The binder covers a largely hydrophobic patch on a MutT/nudix family protein, where a helix lies beside strands of a sheet and polar loops form the rim. The binder is a 90-residue minibinder that faces this patch with its first two helices. All structures and outcomes here are computer predictions, untested by experiment.

Target sequence: MGYVEDLRTLVGNQPFLLVRPSVAILNEKGQILLVKYQDQTWGIPGGLMELGETVEECIRREVKEEINIEIGSVQLFGVYSGEKLYTKLKNGHEYYNIIIGYLCTEYNGQLKPDGNEVIEAEFFDLNKIPEKTDPYIKQKLEQLGPKLQFILRASQ

Starting binder sequence: MKATVATLLKLLKIANSLIEERAKAGGDDDDIKRIRRKLISIAVIVLAKDDDDDDDDDDNEEEIKKLYKEIMDVLREVLGFFSNKAAQQQ

Computed backbone of the complex, before any changes:
Amino acid sequence: MGYVEDLRTLVGNQPFLLVRPSVAILNEKGQILLVKYQDQTWGIPGGLMELGETVEECIRREVKEEINIEIGSVQLFGVYSGEKLYTKLKNGHEYYNIIIGYLCTEYNGQLKPDGNEVIEAEFFDLNKIPEKTDPYIKQKLEQLGPKLQFILRASQ
Amino acid sequence: MKATVATLLKLLKIANSLIEERAKAGGDDDDIKRIRRKLISIAVIVLAKDDDDDDDDDDNEEEIKKLYKEIMDVLREVLGFFSNKAAQQQ
């Protein structure tokens, strides 16, 4: 029985906070790795933190489990929270997520979705993010894309 | 001299231009791919600071110095490649 399930048993249907470490993995072309979930939505790799692990350990475990990738050095990018990170599941359970976002550009292995939680994994141009992507993530990536491309253009 | 986010953005463009010149001269080898990934990592972090509406410049000063040093390390590595190539051509 996992930590979140145990907590839900104690608090019933009341909303509570979840910690979701996540990692933006970028390749040398500036494309971001997204994963597709069973509900057909795209998001950044990561998942729920377990008791006793560090945020970085969580990220490495989740990426390995979800898409079979080993990641190298990670760098804290930002912490996101608030009303825009509210989630309500089909069973009526409510959460406010705290996303601890990391950046990584070092990785090894072949993308291999686990077939359970994650059904697809793919690198996308920041200007071509899939339509069914988490709206908050999509907004942030669309803001970043043009600025990064401006830096990456060759000098004339 | 007081480094700013604007300064870092200008340096990132210069570094990218030199990286691409190196790629033309020496090909897309594993070293150039590693350097590109490093540049992209730094660029994303600098761009995140550019979007921050926080007016407290003093809190950012040490991180801006650190990012500046990281960009200079990239520049030195790319410039070292050009120095070695020139020596090999006589």

At the start, the binder's second helix lays Ile40, Val44, Ile45, Leu47 and Ala48 across the patch, while its first helix meets target Phe150, Ile151 and Leu152. Each trial swaps binder residues in the parent sequence, meaning the best design so far.

Binding is evaluated for L9F, K13S and R36F together, which are predicted to hurt it greatly. In the first helix, binder Leu9 grazes target Ile151, and Lys13 lies against target Phe150 and hydrogen-bonds to its backbone. In the second, Arg36 brushes target Glu28. Serine may be too short to replace the lysine, but the variant has no reliable placement and no single swap can be blamed.

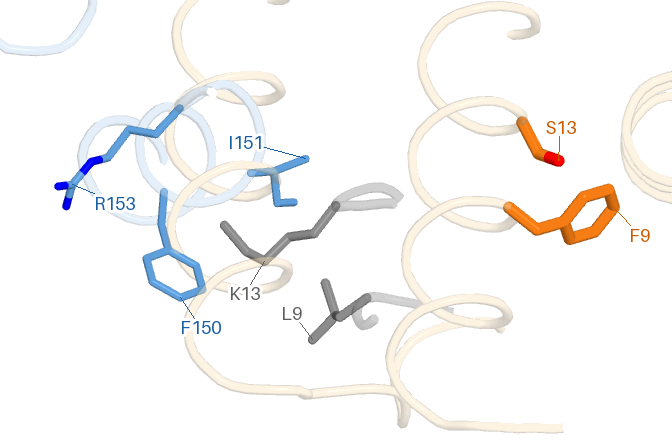
K13S and L9F, overlaid on the parent's pose near target Phe150, Ile151 and Arg153, with old side chains gray, new ones orange and target residues blue. The close-ups each come from a single predicted structure, whose polar contacts are dashed; only those that persist from model to model count as bonds in the text.

L9Y may render the binder less potent than the parent sequence, according to the prediction. The tyrosine rests against target Ile151, which leucine only grazed. That fuller contact does not explain the loss.

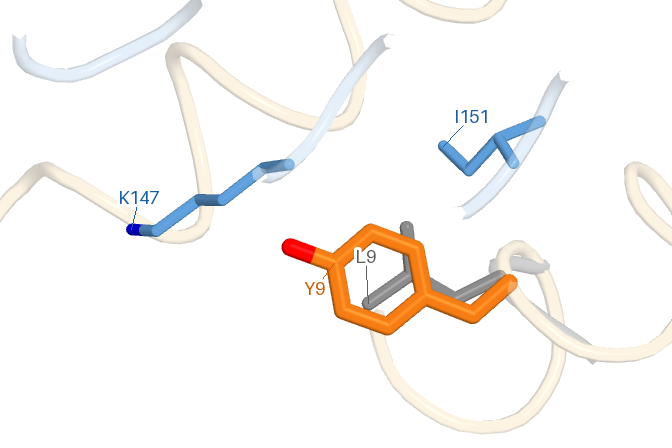
L9Y beside target Lys147 and Ile151.

One would expect the K33R, I40F and D51L variant to bind far more weakly than the parent sequence. Along the binder's second helix, Lys33 skims target Glu28, Ile40 nestles among target Leu26, Glu28 and Leu152, and Asp51 forms a salt bridge with target Lys147. The variant finds no dependable pose. Phenylalanine might crowd the space at position 40, though the swaps cannot be separated.

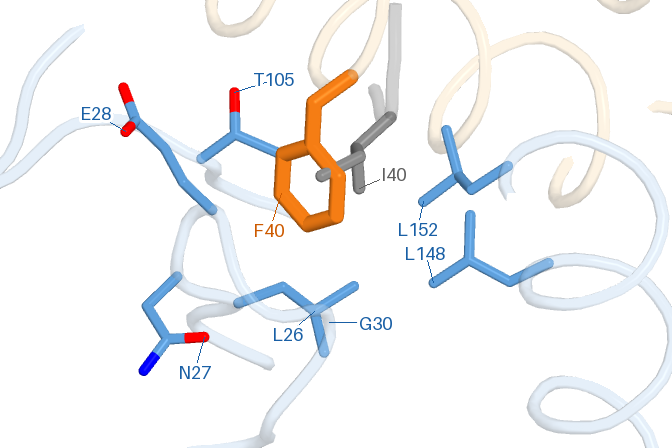
I40F among target Leu26, Glu28, Leu148 and Leu152.

I45M versus the parent sequence: stronger predicted binding. Binder Ile45 lies against Gln75 and Leu103 on the target's strands, and methionine keeps only the Leu103 contact. Elsewhere, binder Leu9 settles onto target Ile151, while Val44 loses target Leu144 and Leu148. A flexible, unbranched side chain may suit the sheet better, although the contacts show no obvious gain. I45M joins the parent sequence.

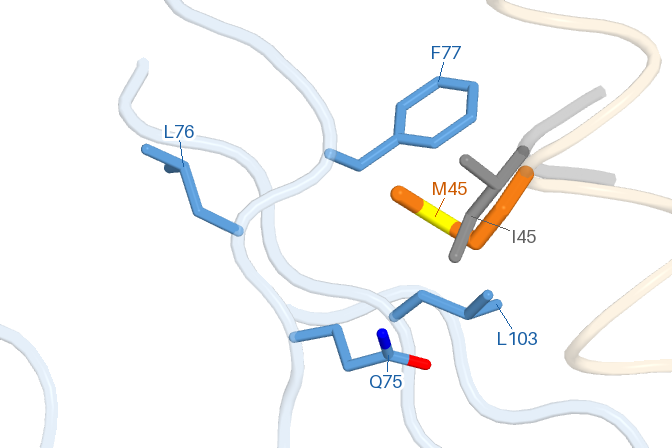
I45M over target Gln75, Leu76, Phe77 and Leu103.

The R37Y variant loses a great deal of predicted affinity. In the parent sequence, binder Arg37 reaches from the second helix to the rim, forming a salt bridge with target Glu28 and hydrogen-bonding to target Tyr107, with a backbone hydrogen bond involving target Thr105. Tyrosine lacks arginine's charge and flexibility, which plausibly explains why no convincing complex emerges.

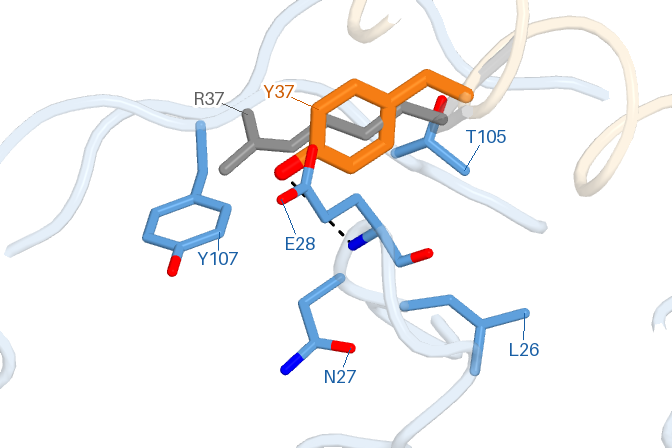
R37Y near target Glu28, Thr105 and Tyr107.

Predicted binding by the M45H variant trails far behind that of the parent sequence. Binder Met45 rests on target Leu103, whereas with histidine the binder cannot be placed reliably. A rigid, polar ring probably suits this greasy spot less well than either methionine or isoleucine.

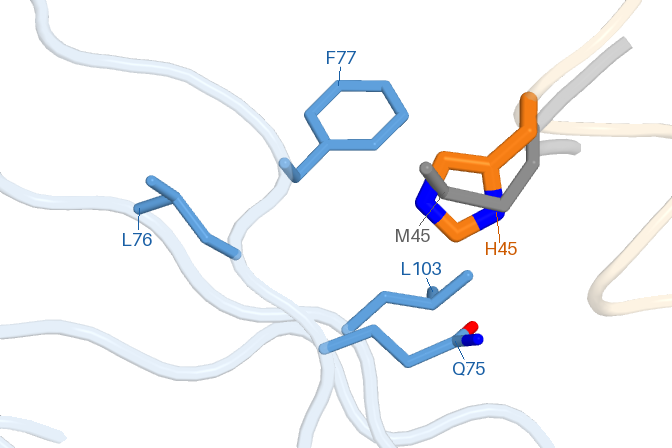
M45H over target Gln75, Phe77 and Leu103.

Binding is evaluated for R36I, L39V and L47Y, which together hurt it severely in the prediction. In the second helix, binder Arg36 leans on target Glu28, Leu39 just reaches target Leu152, and Leu47 sits among target Leu144, Lys147, Leu148 and Ile151. No trustworthy pose remains. Tyrosine may be too bulky for that hollow, but the other swaps could also be responsible.

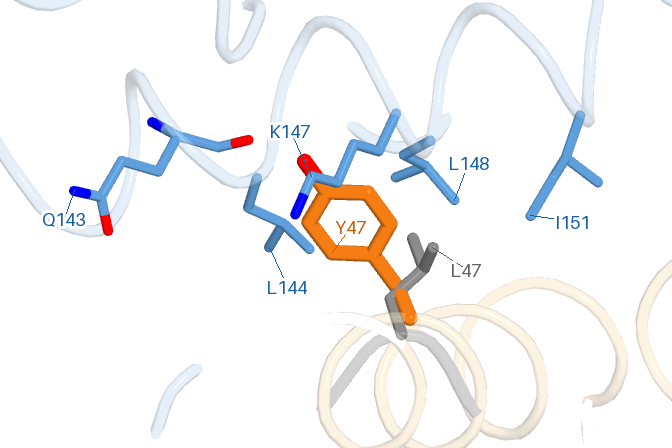
L47Y, overlaid on the parent's pose among target Leu144, Lys147, Leu148 and Ile151.

L47I may render the binder more potent than the parent sequence, the prediction suggests. Isoleucine meets the same residues of the target helix as leucine did. Binder Val44 also regains target Leu144, and Lys13 adds a hydrogen bond to the backbone of target Arg153. Moving the branch without adding bulk perhaps lets the helices seat more snugly. L47I is carried forward.

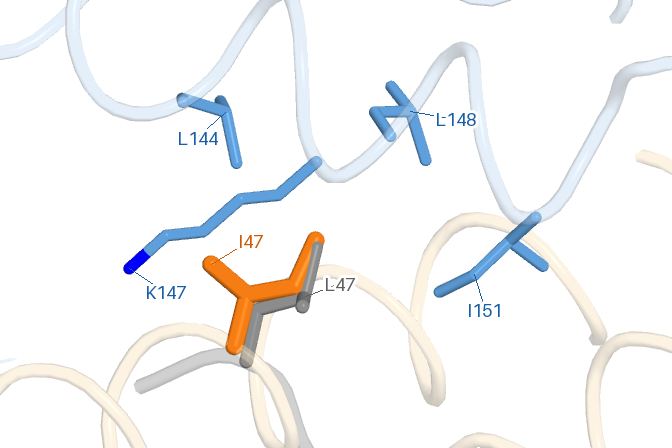
L47I against target Leu144, Lys147, Leu148 and Ile151.

One would expect the L12F, K33R and R37Y variant to bind much more weakly than the parent sequence. Binder Leu12, in the first helix, touches target Ile151, while Lys33 and Arg37 both engage target Glu28. The variant has no credible placement. R37Y was very damaging alone and could suffice here, so little is learned about the other swaps.

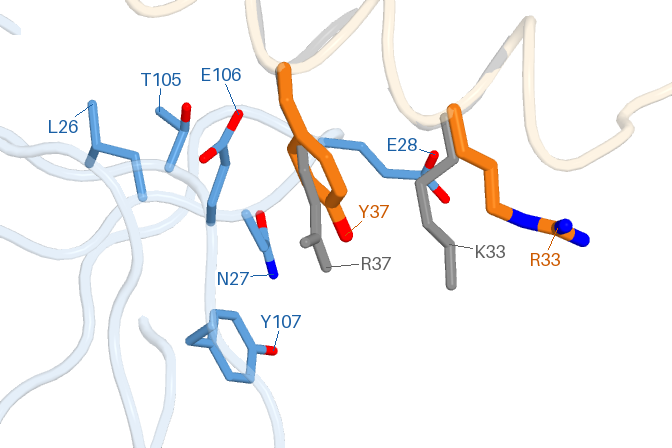
R37Y and K33R near target Glu28, Thr105 and Tyr107.

L39S versus the parent sequence: far weaker predicted binding. Binder Leu39 only brushes target Leu152, and serine makes no lasting contact. Binder Asn16 also loses its hydrogen bond to the Leu152 backbone, and binder Asp50 its salt bridge with target Lys147. These distant effects suggest that the leucine helps hold the binder's own helices in position.

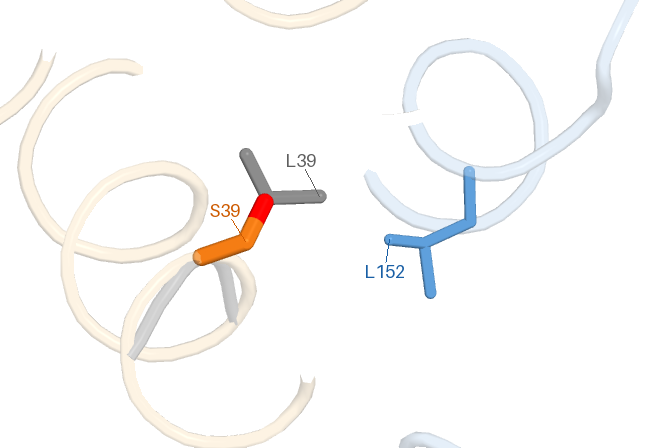
L39S near target Leu152.

The D50K variant loses predicted affinity. Binder Asp50, in the second helix, pairs with target Lys147, but lysine finds no stable partner, presumably because it now faces a like charge. Binder Lys13 and Asn16 also lose hydrogen bonds to the backbone of target Arg153 and Ile151, respectively.

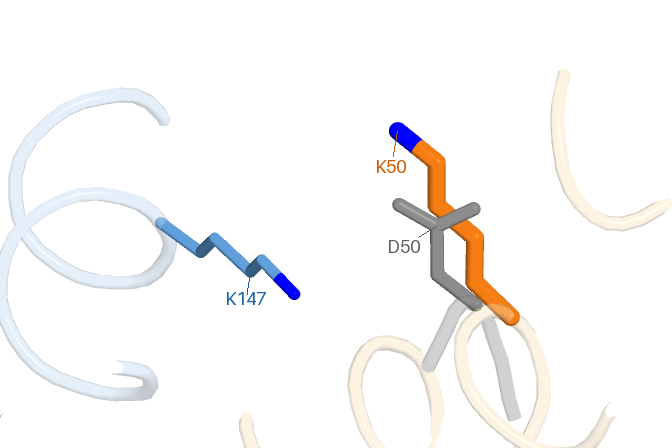
D50K near target Lys147.

Predicted binding by the L9F, R36Y and V44E variant falls far below that of the parent sequence. Binder Leu9 contacts target Ile151, Arg36 contacts target Glu28, and Val44 sits centrally against target Phe77, Leu103 and Leu144. No reliable pose is found. Burying glutamate among hydrophobic residues is a likely cost, since a charge must shed its surrounding water, but that swap is not isolated.

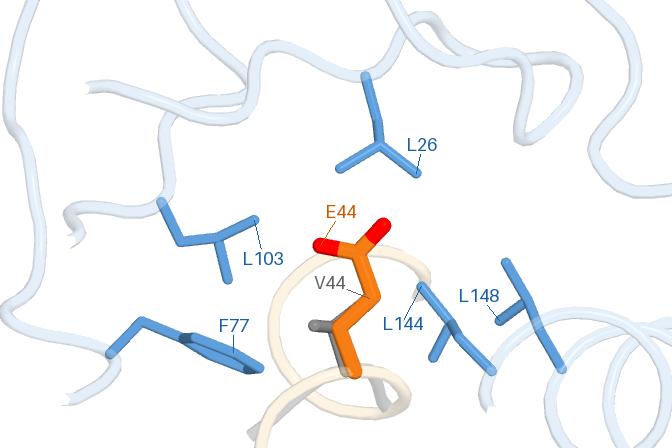
V44E, overlaid on the parent's pose among target Leu26, Phe77, Leu103, Leu144 and Leu148.

Binding is evaluated for K33E, which is predicted to hurt it. The glutamate still touches target Glu28, as lysine did, but brings negative charges close together. Binder Arg37 also loses its hydrogen bond to target Tyr107. Either change could contribute, and this comparison cannot separate them.

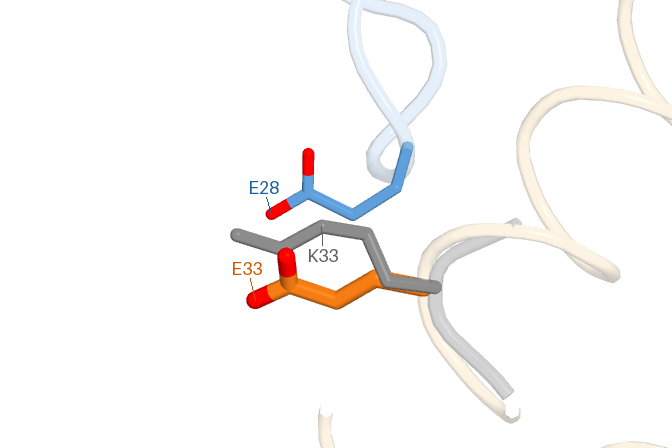
K33E beside target Glu28.

R37T may render the binder less potent than the parent sequence, by the computed result. Threonine still touches target Glu28 but gives up the salt bridge and the links to target Thr105 and Tyr107. Taken with R37Y, this suggests that the rim favors arginine's combination of reach, charge and hydrogen bonding.

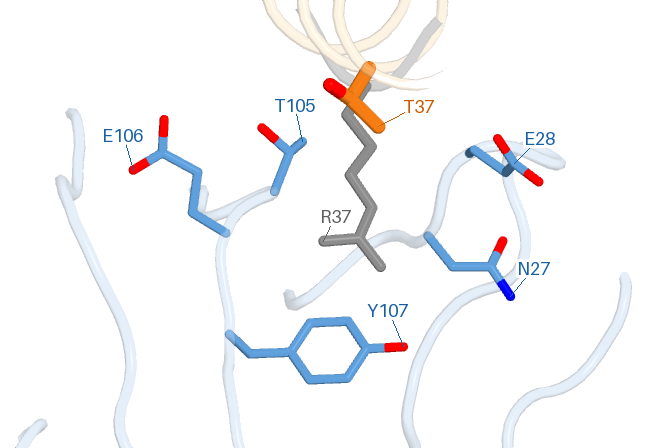
R37T near target Glu28, Thr105 and Tyr107.

One would expect the L12I variant to bind more weakly than the parent sequence. Isoleucine keeps the contact with target Ile151, while binder Lys13 gains Ile151 and Val44 gains target Leu148. However, the hydrogen bonds from binder Lys13 to target Arg153 and from Asn16 to Ile151 disappear, as does Asp50's salt bridge. The new branching may shift the binder enough to disturb these polar links.

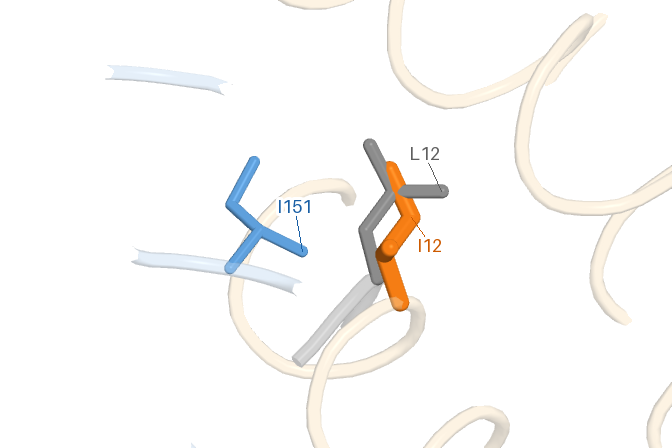
L12I against target Ile151.

L9Y, K33D and D51L together versus the parent sequence: stronger predicted binding. Binder Tyr9 keeps the contact with target Ile151, and Asp33 touches target Glu28 despite their like charges. Leu51 trades a salt bridge for nonpolar contact with target Gln143 and Lys147, while binder Asp50 still pairs with that lysine. Binder Arg37 gains a hydrogen bond to the target's Thr105 backbone but loses its Glu28 salt bridge and Tyr107 bond, and Lys13 loses its bond to target Arg153.

Since L9Y alone and an acid at position 33 each hurt earlier, D51L is a tempting explanation. It is never tested alone, however, and the parent sequence has changed since L9Y was tried, so the credit belongs to the combination. All three swaps are kept.

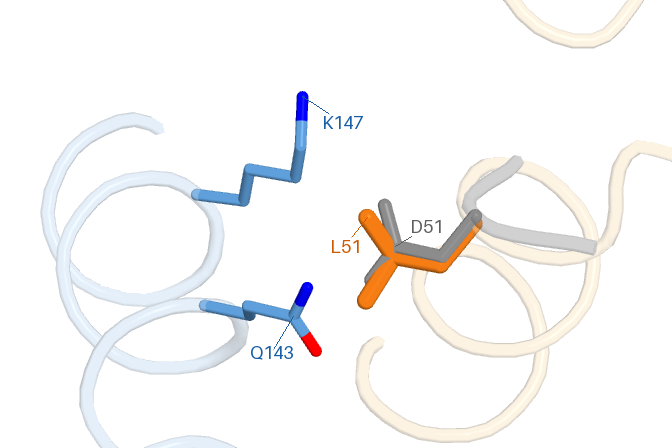
D51L beside target Gln143 and Lys147.

The best design overall carries L9Y, K33D, I45M, L47I and D51L. It has a confidently modelled interface and is predicted to bind far better than the starting binder.

Final binder sequence: MKATVATLYKLLKIANSLIEERAKAGGDDDDIDRIRRKLISIAVMVIAKDLDDDDDDDDNEEEIKKLYKEIMDVLREVLGFFSNKAAQQQ

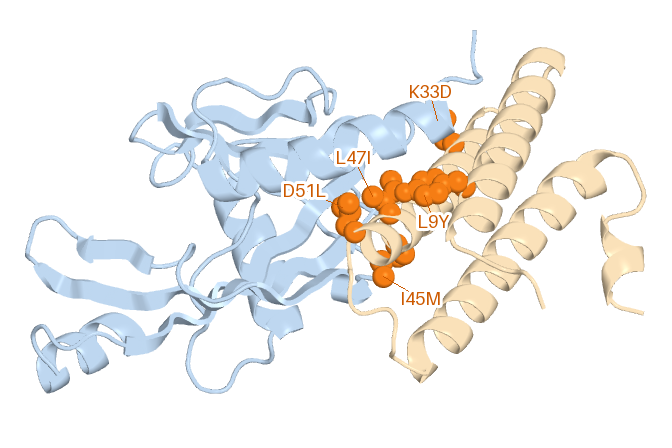
The whole final complex, with the target pale blue, the binder pale orange and the side chains that differ from the start as orange spheres.

The predictions favor a binder with aliphatic side chains across the middle of this patch: Ile40 by target Leu26 and Leu152, Val44 and Ala48 by target Phe77, methionine at 45 over target Leu103, and isoleucine at 47 against the target helix. They also favor leucine at 12 by target Ile151, and at 39, where its role may be structural.

Around the edge, the best design keeps binder Lys13 and Asn16 for hydrogen bonds to the target's backbone. The predictions favor arginine at 37 near target Glu28 and Thr105, and aspartate at 50 facing target Lys147. Tyr9, Asp33 and Leu51 are supported only as a set.

The substitutions to avoid, on these predictions, are histidine at 45, serine at 39, lysine at 50, isoleucine at 12, tyrosine or threonine at 37, and glutamate at 33 on its own. Aromatic rings at 40 or 47 and a charge at 44 also look unfavorable, although they are tested only alongside other swaps.